# Mutating a minibinder against the Lapidilactobacillus arginine repressor

Target, the arginine repressor from Lapidilactobacillus (possibly one domain of it): MKKKERQVILQKIIQEHLVHTQEELQAYLHEYGVRTTQATLSRDLRELKITKMRDEYGKSRYLKLSTETTGDAQARLFSALKTVTKSIDTVEFLVIIHTSPSYGNFLAAALDDLRDTPPTDILGTIAGHDTVVAFCKDIAQAETLSDYLKDHLRLL

Starting design, a 90-residue minibinder: GERPLRARLRGLSREEKRRVLRELADRFAPLLERAFPDDGEGEFELRIDPIDEALRLVEEEEPAAGSFELVDVDLSDDDRRATFVFRRVS

Computed backbone of the complex, before any changes:
């Protein structure tokens, strides 16, 4: 099955079903004849801008964010930073961003959309439940990125 | 030094490429330990592009037994982008 065909099915599942866990998502995919690894699924979700978010009742579900251009990606990053960021710290060539619970993937997706734009042209991201780590090219980039992100928070 | 990653992967099947990436995942464990020193359980997705450049930065790290286990790995069709999924073990 081609990547595009798999991703169409994944989007249909999210649109047609309330999916609360990764296990539920994989079960739906299997019913549609799709077999995939957890890493491939995580990659597909990030590319499709589908993220796990809590609803008003505290339950998590998968939701698709809107499709946007690069300029919209910058606006989305700054909006996400202002909404979810608790702290920003630097360790060597890493920038560590603590977020509100459940928003790690949300912020990481926003950073990933800007991988071609300095200073967010980093090597990668690590996303946890309430933490995002930017893996920078060197210590200088980590310091530049940290300052860049903090400056946008201070413009509140 | 070591051969470039892309040369090591030439001619390998997708599953063989995944096996090579699994072996390299331990080089990122020290970074995970420093970034997440006291978090509880959960999954951590490391997405890297380009993987060759990231490996160069961590090539001097000693692999170490730590609190993270590799759950899965994926590699893009052009062998440039890698996704690693880790889980903290107690």

The site centred on a target strand running from Leu123 to Ala127. The binder's first strand paired with it through backbone hydrogen bonds, while its second and third helices covered nearby hydrophobic side chains, including Phe93, Ile126 and Phe135. The binder's later strands reached a target helix around Ala39 and Arg43.

All the structures and effects described here were computed, not measured. Each round was compared with the parent, meaning the best design up to that point.

## Round 1: position 43

Leucine in place of the binder's Glu43 left predicted affinity about the same. The glutamate, on the first strand, had only grazed the target's Gln22, Gln38, Ala127 and Gly128, and leucine stayed at the fringe, near the last two. Little seemed to be at stake either way, and the parent was kept.

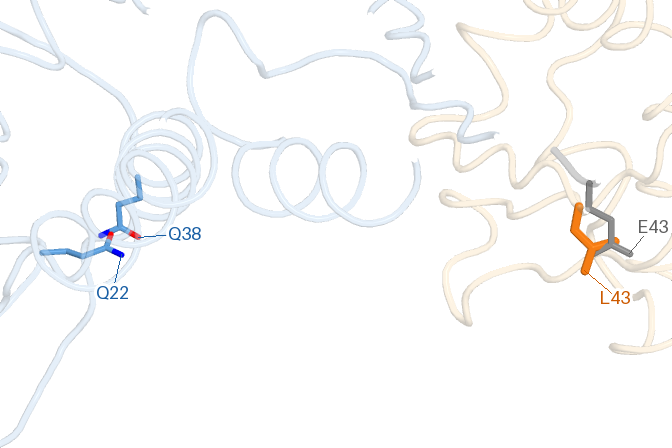
Leucine in place of Glu43 near the target's Gln22 and Gln38, with the old side chain gray, the new one orange and target residues blue. Dashes in these pictures mark polar contacts in a single prediction; a bond that most other predictions lack is treated as absent in the text.

## Round 2: positions 38 and 50

With glutamate in place of Asp38 and aspartate in place of Pro50, the modelled interaction got stronger. Both sat in binder loops. Position 38 made no stable contact before or after, and position 50 only brushed the target's Leu123.

Elsewhere, the binder's Phe44 gained packing on the target's Ile126, and its Glu45 gained hydrogen bonds to the target's Arg43 and Arg46, while some helix packing was lost. The binder may have settled differently, but neither mutation could be credited alone. Both were carried forward.

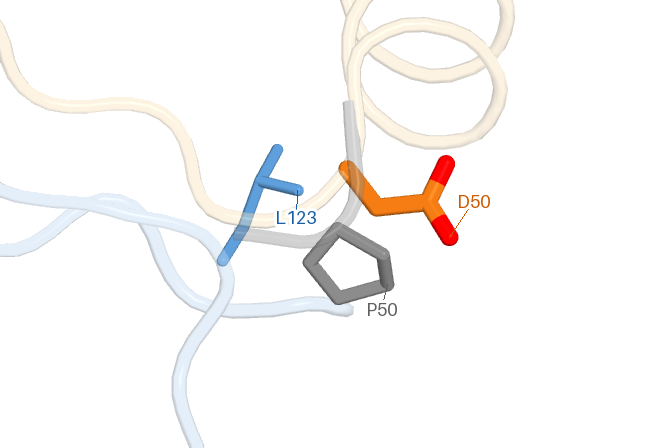
Aspartate in place of Pro50, beside the target's Leu123.

## Round 3: position 43

Leucine in place of Glu43, tried on the new parent, increased predicted affinity. Here the glutamate had been hydrogen-bonded to the target's Gln22, whereas leucine found no lasting partner. Next door, the binder's Phe44 gained packing on the target's Ala127, so the benefit may have been indirect. The mutation joined the parent, and the contrast with round 1 suggested that its effect depended on the surrounding sequence.

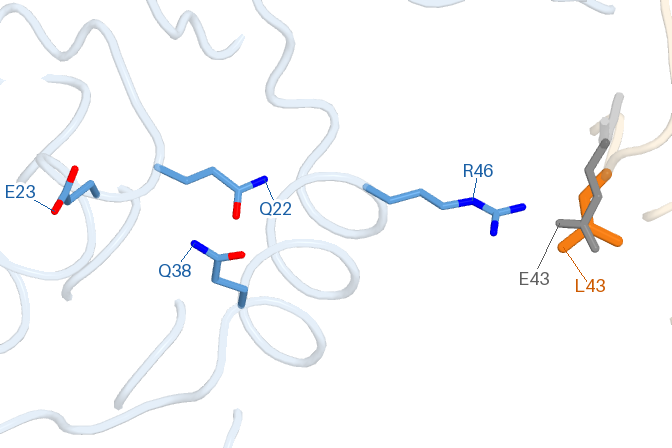
Leucine in place of Glu43, with the target's Gln22, Glu23, Gln38 and Arg46.

## Round 4: position 53

Computed binding went down sharply with lysine in place of Glu53. In the binder's third helix, glutamate had hardly reached the target's Leu123, and lysine packed against it. However, the binder's Phe36 and Phe44 both lost some packing on the target strand. Reversing the charge near the target's Lys137 may have been unfavorable. The mutation was dropped.

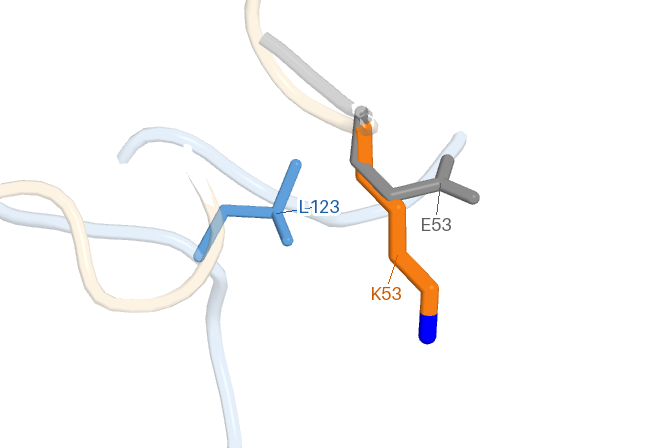
Lysine in place of Glu53 near the target's Leu123, with the old binder laid onto the new pose.

## Round 5: position 44

Leucine in place of Phe44 was predicted to bind more weakly. From the binder's first strand, the ring had lain against the target's Ile126, Ala127 and Gly128, which leucine only skimmed. A broad, flat side chain probably covered these small residues better than a shorter, branched one could. Phenylalanine stayed.

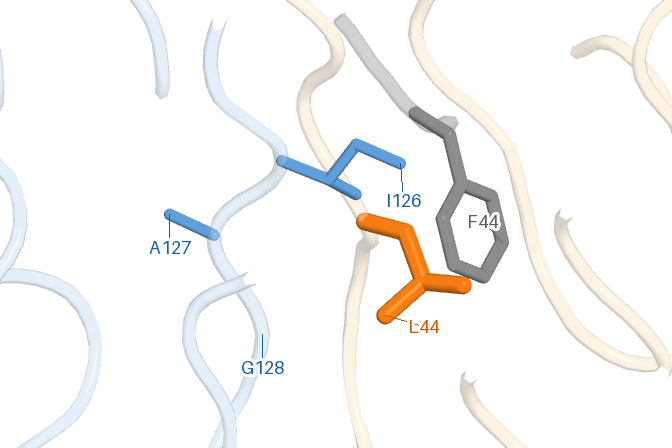
Leucine in place of Phe44, against the target's Ile126, Ala127 and Gly128.

## Round 6: position 36

The predicted effect of glutamate in place of Phe36 was strongly negative. This phenylalanine, in the binder's second helix, had packed against the target's Ile126, Ala127, Gly128, Thr131 and Val133. Glutamate held on to none of them. Burying a carboxylate on such a largely nonpolar patch is costly, which probably left the surface uncovered. The parent was unchanged.

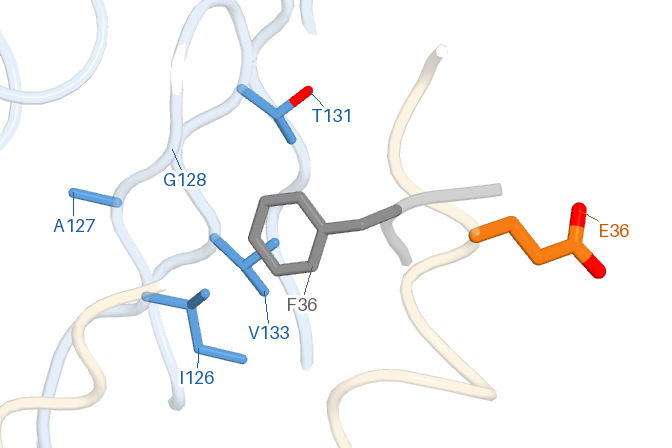
Glutamate in place of Phe36, with the target's Ile126, Ala127, Gly128, Thr131 and Val133.

## Round 7: position 49

Alanine in place of Asp49 made the modelled interaction much weaker. In the loop after the binder's first strand, aspartate had formed a salt bridge with the target's Arg115 and a backbone hydrogen bond with Leu123. Alanine kept the backbone bond and packed on Leu123, but could not pair with the arginine. The pose shifted, and the binder's Phe28 and Phe44 lost packing, suggesting that the salt bridge helped hold the binder in position. Aspartate was retained.

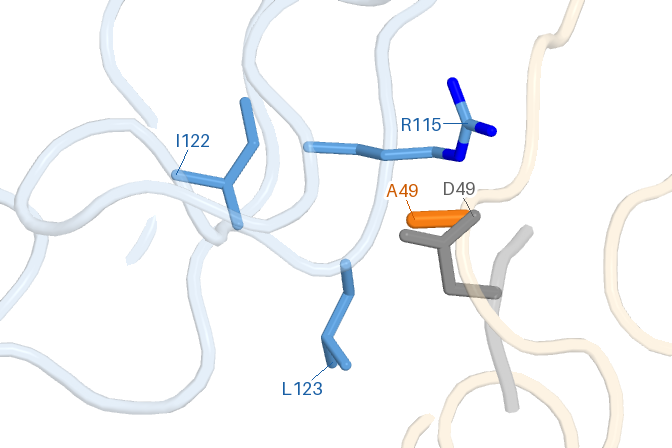
Alanine in place of Asp49, near the target's Arg115, Ile122 and Leu123.

## Round 8: position 39

With tyrosine in place of Asp39, predicted affinity decreased steeply. This binder loop residue had hydrogen-bonded to the backbone of the target's His129, despite lying close to the like charge of Asp130. Tyrosine removed that repulsion, packed on both residues and bonded to the Asp130 backbone instead. The contacts did not readily explain the loss, though the loop may have needed a small polar residue. The mutation was discarded.

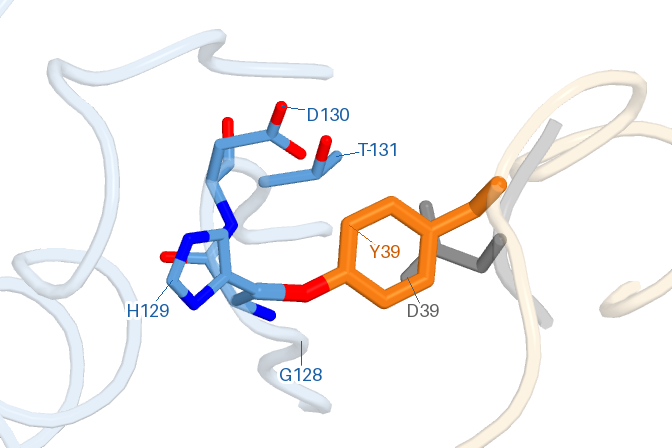
Tyrosine in place of Asp39, beside the target's Gly128, His129, Asp130 and Thr131.

## Round 9: position 45

Serine in place of Glu45 lowered computed binding. In this parent, the glutamate on the binder's first strand had only light contact with the target's Thr125 to Ala127, and the serine variant gained a backbone hydrogen bond to the target's Arg46. Glutamate had formed a salt bridge with that arginine in the starting design, so losing negative charge nearby was a plausible cause. Glu45 remained.

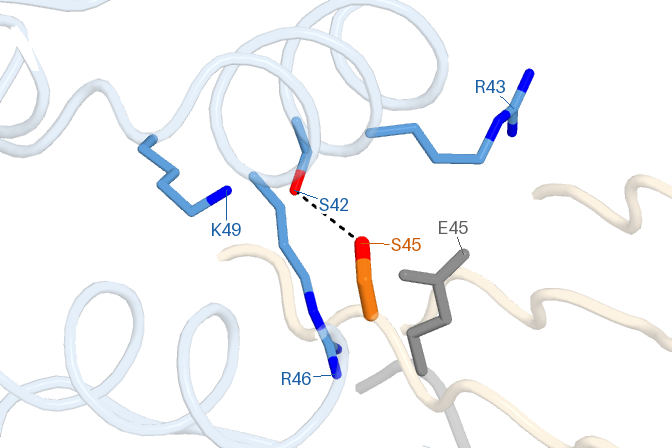
Serine in place of Glu45, with the target's Ser42, Arg43, Arg46 and Lys49.

## Round 10: position 53

The modelled interaction got weaker with methionine in place of Glu53. Methionine packed on the target's Leu123 and Lys137, where glutamate had made little contact. Together with round 4, this pointed toward charge mattering more than packing here: removing the negative charge was unfavorable, and reversing it more so. The parent stood.

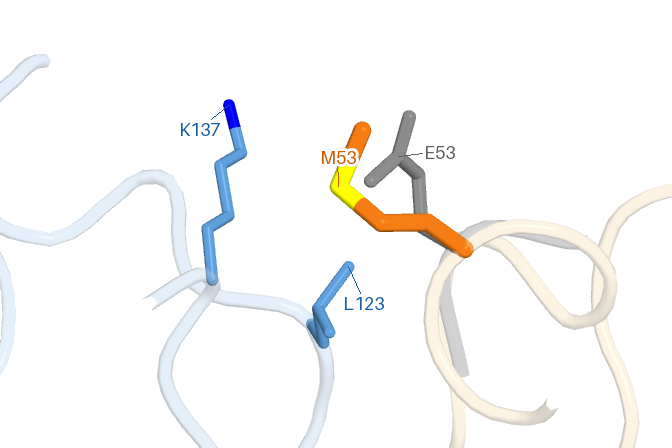
Methionine in place of Glu53 near the target's Leu123 and Lys137, with the old binder laid onto the new pose.

## Round 11: position 57

Isoleucine in place of Leu57 had a negative predicted effect. Both side chains, in the binder's third helix, packed on the target's Phe93 and Leu123, and isoleucine also reached Lys137. Meanwhile the binder's Phe36 lost contact with the target's Ala127. Isoleucine branches close to the backbone, which may have suited the helix less well or nudged its packing. Leucine was kept.

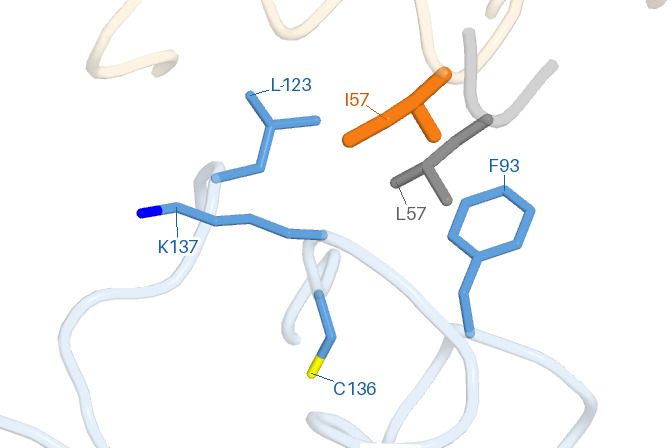
Isoleucine in place of Leu57, with the target's Phe93, Leu123, Cys136 and Lys137.

## Round 12: position 37

With serine in place of Pro37, the design was predicted to bind more tightly. Neither residue made persistent contact with the target, so the contacts offered no explanation. Replacing proline may have relaxed the binder loop immediately after Phe36. This variant became the parent.

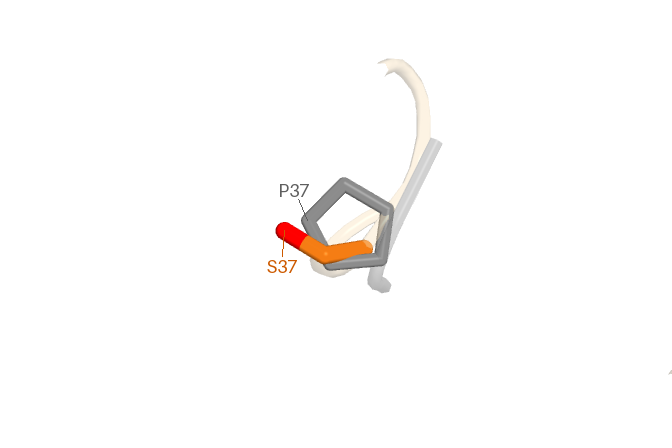
Serine in place of Pro37, with no target residue close enough to be drawn.

## Round 13: positions 49 and 54

Tryptophan in place of Asp49, together with serine in place of Ala54, sent computed binding far down. Tryptophan packed widely, on the target's Leu111, Asp112, Arg115 and Ile122 to Thr125, and hydrogen-bonded to Asp112. But the salt bridge to Arg115 was gone, and the binder's Leu32 and Phe44 lost packing. Position 54, in the third helix, only brushed the target's Leu123 in either form.

The two effects could not be separated, although the result fitted round 7 in suggesting a need for aspartate at 49. Neither mutation was kept.

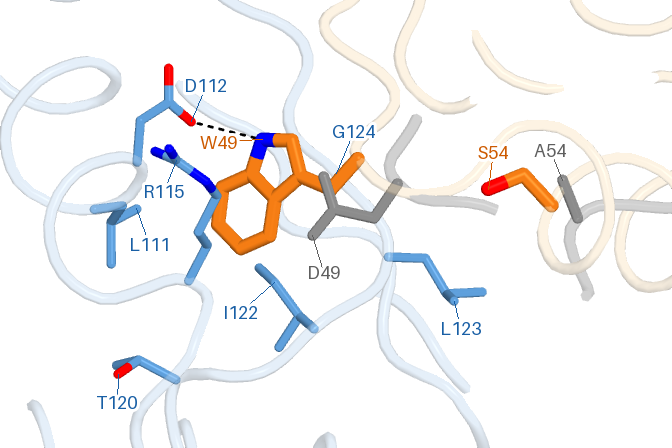
Tryptophan in place of Asp49 and serine in place of Ala54, with target residues including Asp112, Arg115 and Leu123.

## Round 14: position 36

Tyrosine in place of Phe36 greatly decreased predicted affinity. The ring still packed on the target's Ile126, Thr131 and Val133 but lost Ala127, and the binder's Asp39 lost its hydrogen bond to the target's His129. The added hydroxyl probably had no room or partner there. As with glutamate, a polar group seemed poorly tolerated, and phenylalanine stayed.

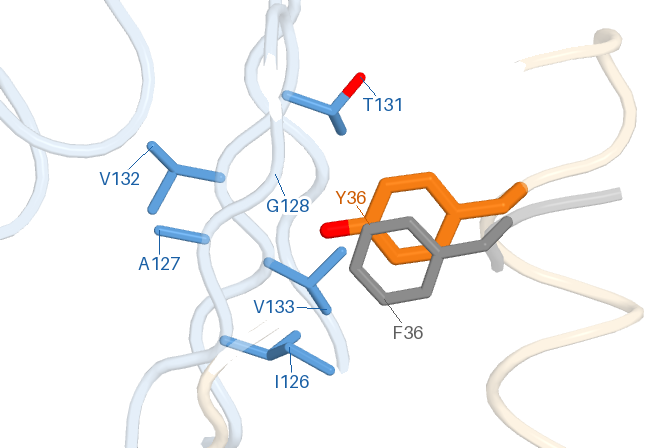
Tyrosine in place of Phe36, with target residues including Ile126, Ala127, Thr131 and Val133.

## Round 15: positions 47 and 49

Combining glutamine in place of Arg47 with arginine in place of Asp49 made the modelled interaction far weaker. On the binder's first strand, Arg47 had formed a salt bridge with the target's Asp112, which glutamine lost. The new Arg49 hydrogen-bonded to the backbone of the target's Arg115 and Asp121, but gave up the Arg115 salt bridge and brought positive charge near Lys137.

Backbone pairing with the target's Thr125 and Leu123 survived, so the lost charge pairs were the likely cause, in unknown proportions. Both mutations were rejected.

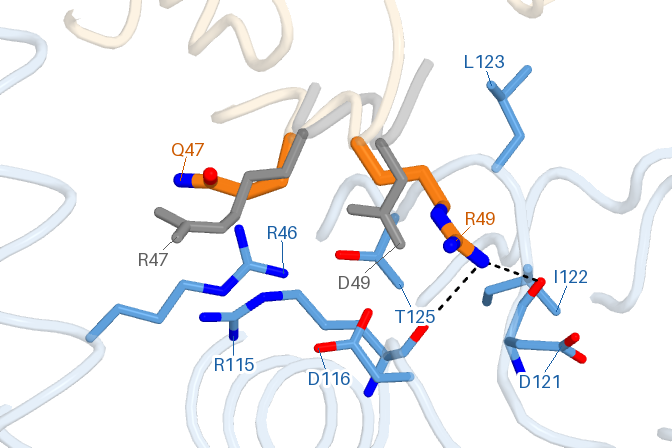
Glutamine in place of Arg47 and arginine in place of Asp49, with target residues including Arg46, Arg115, Asp121 and Leu123.

## Round 16: position 86

Computed binding was essentially unchanged by tyrosine in place of Phe86. Either ring, on the binder's third strand, made only glancing contact with the target's Ile126, so the hydroxyl probably had little to affect. The parent was retained.

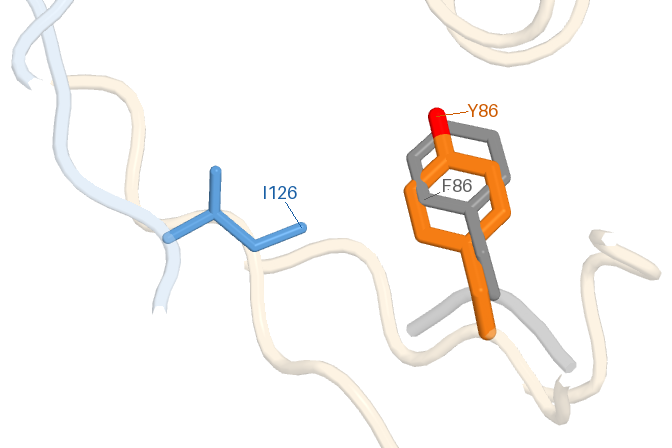
Tyrosine in place of Phe86, near the target's Ile126.

## The final design

The best design was the one from round 12: GERPLRARLRGLSREEKRRVLRELADRFAPLLERAFSEDGEGLFELRIDDIDEALRLVEEEEPAAGSFELVDVDLSDDDRRATFVFRRVS

It carried serine in place of Pro37, glutamate in place of Asp38, leucine in place of Glu43 and aspartate in place of Pro50. It was predicted to bind much more tightly than the starting design, with a confidently modelled interface, although none of these new side chains made steady contact with the target.

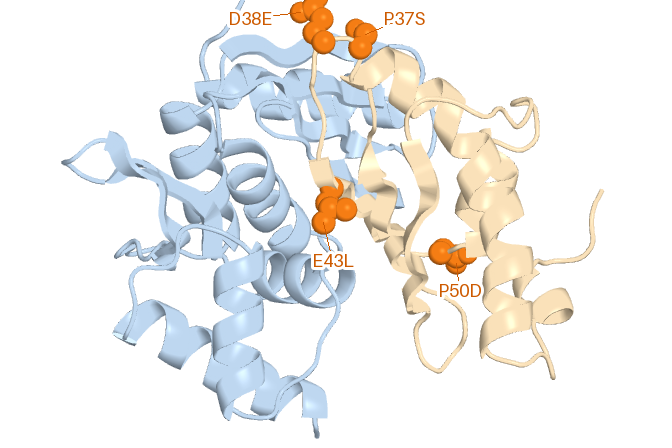
The final complex, with the target pale blue, the binder pale orange and side chains that differ from the start as orange spheres.

## What this target wants from a binder

The predictions favored a binder strand paired with the target's backbone at Leu123 and Thr125, flanked by hydrophobic packing. They preferred phenylalanine at binder positions 36 and 44, over the target's Ile126 and Ala127, and leucine at 57, against Phe93 and Leu123. The binder's Phe28, Leu32 and Leu46 covered the target's Phe135, though they were never varied.

Around that core, the predictions favored complementary charge, most clearly the binder's Asp49 against the target's Arg115. The binder's Arg47 paired with the target's Asp112 but was never tested alone, and its untested Asp72 and Asp74 paired with the target's Arg43. Aspartate at binder position 39 and glutamate at 45 and 53 also fared better than their replacements.

The changes to avoid, by these predictions, were polar groups at 36, a smaller side chain at 44, isoleucine at 57, and trading those acidic residues for extra packing. Additional contacts often came with weaker computed binding, and the predicted gains came from loop and strand positions at the margins of the interface.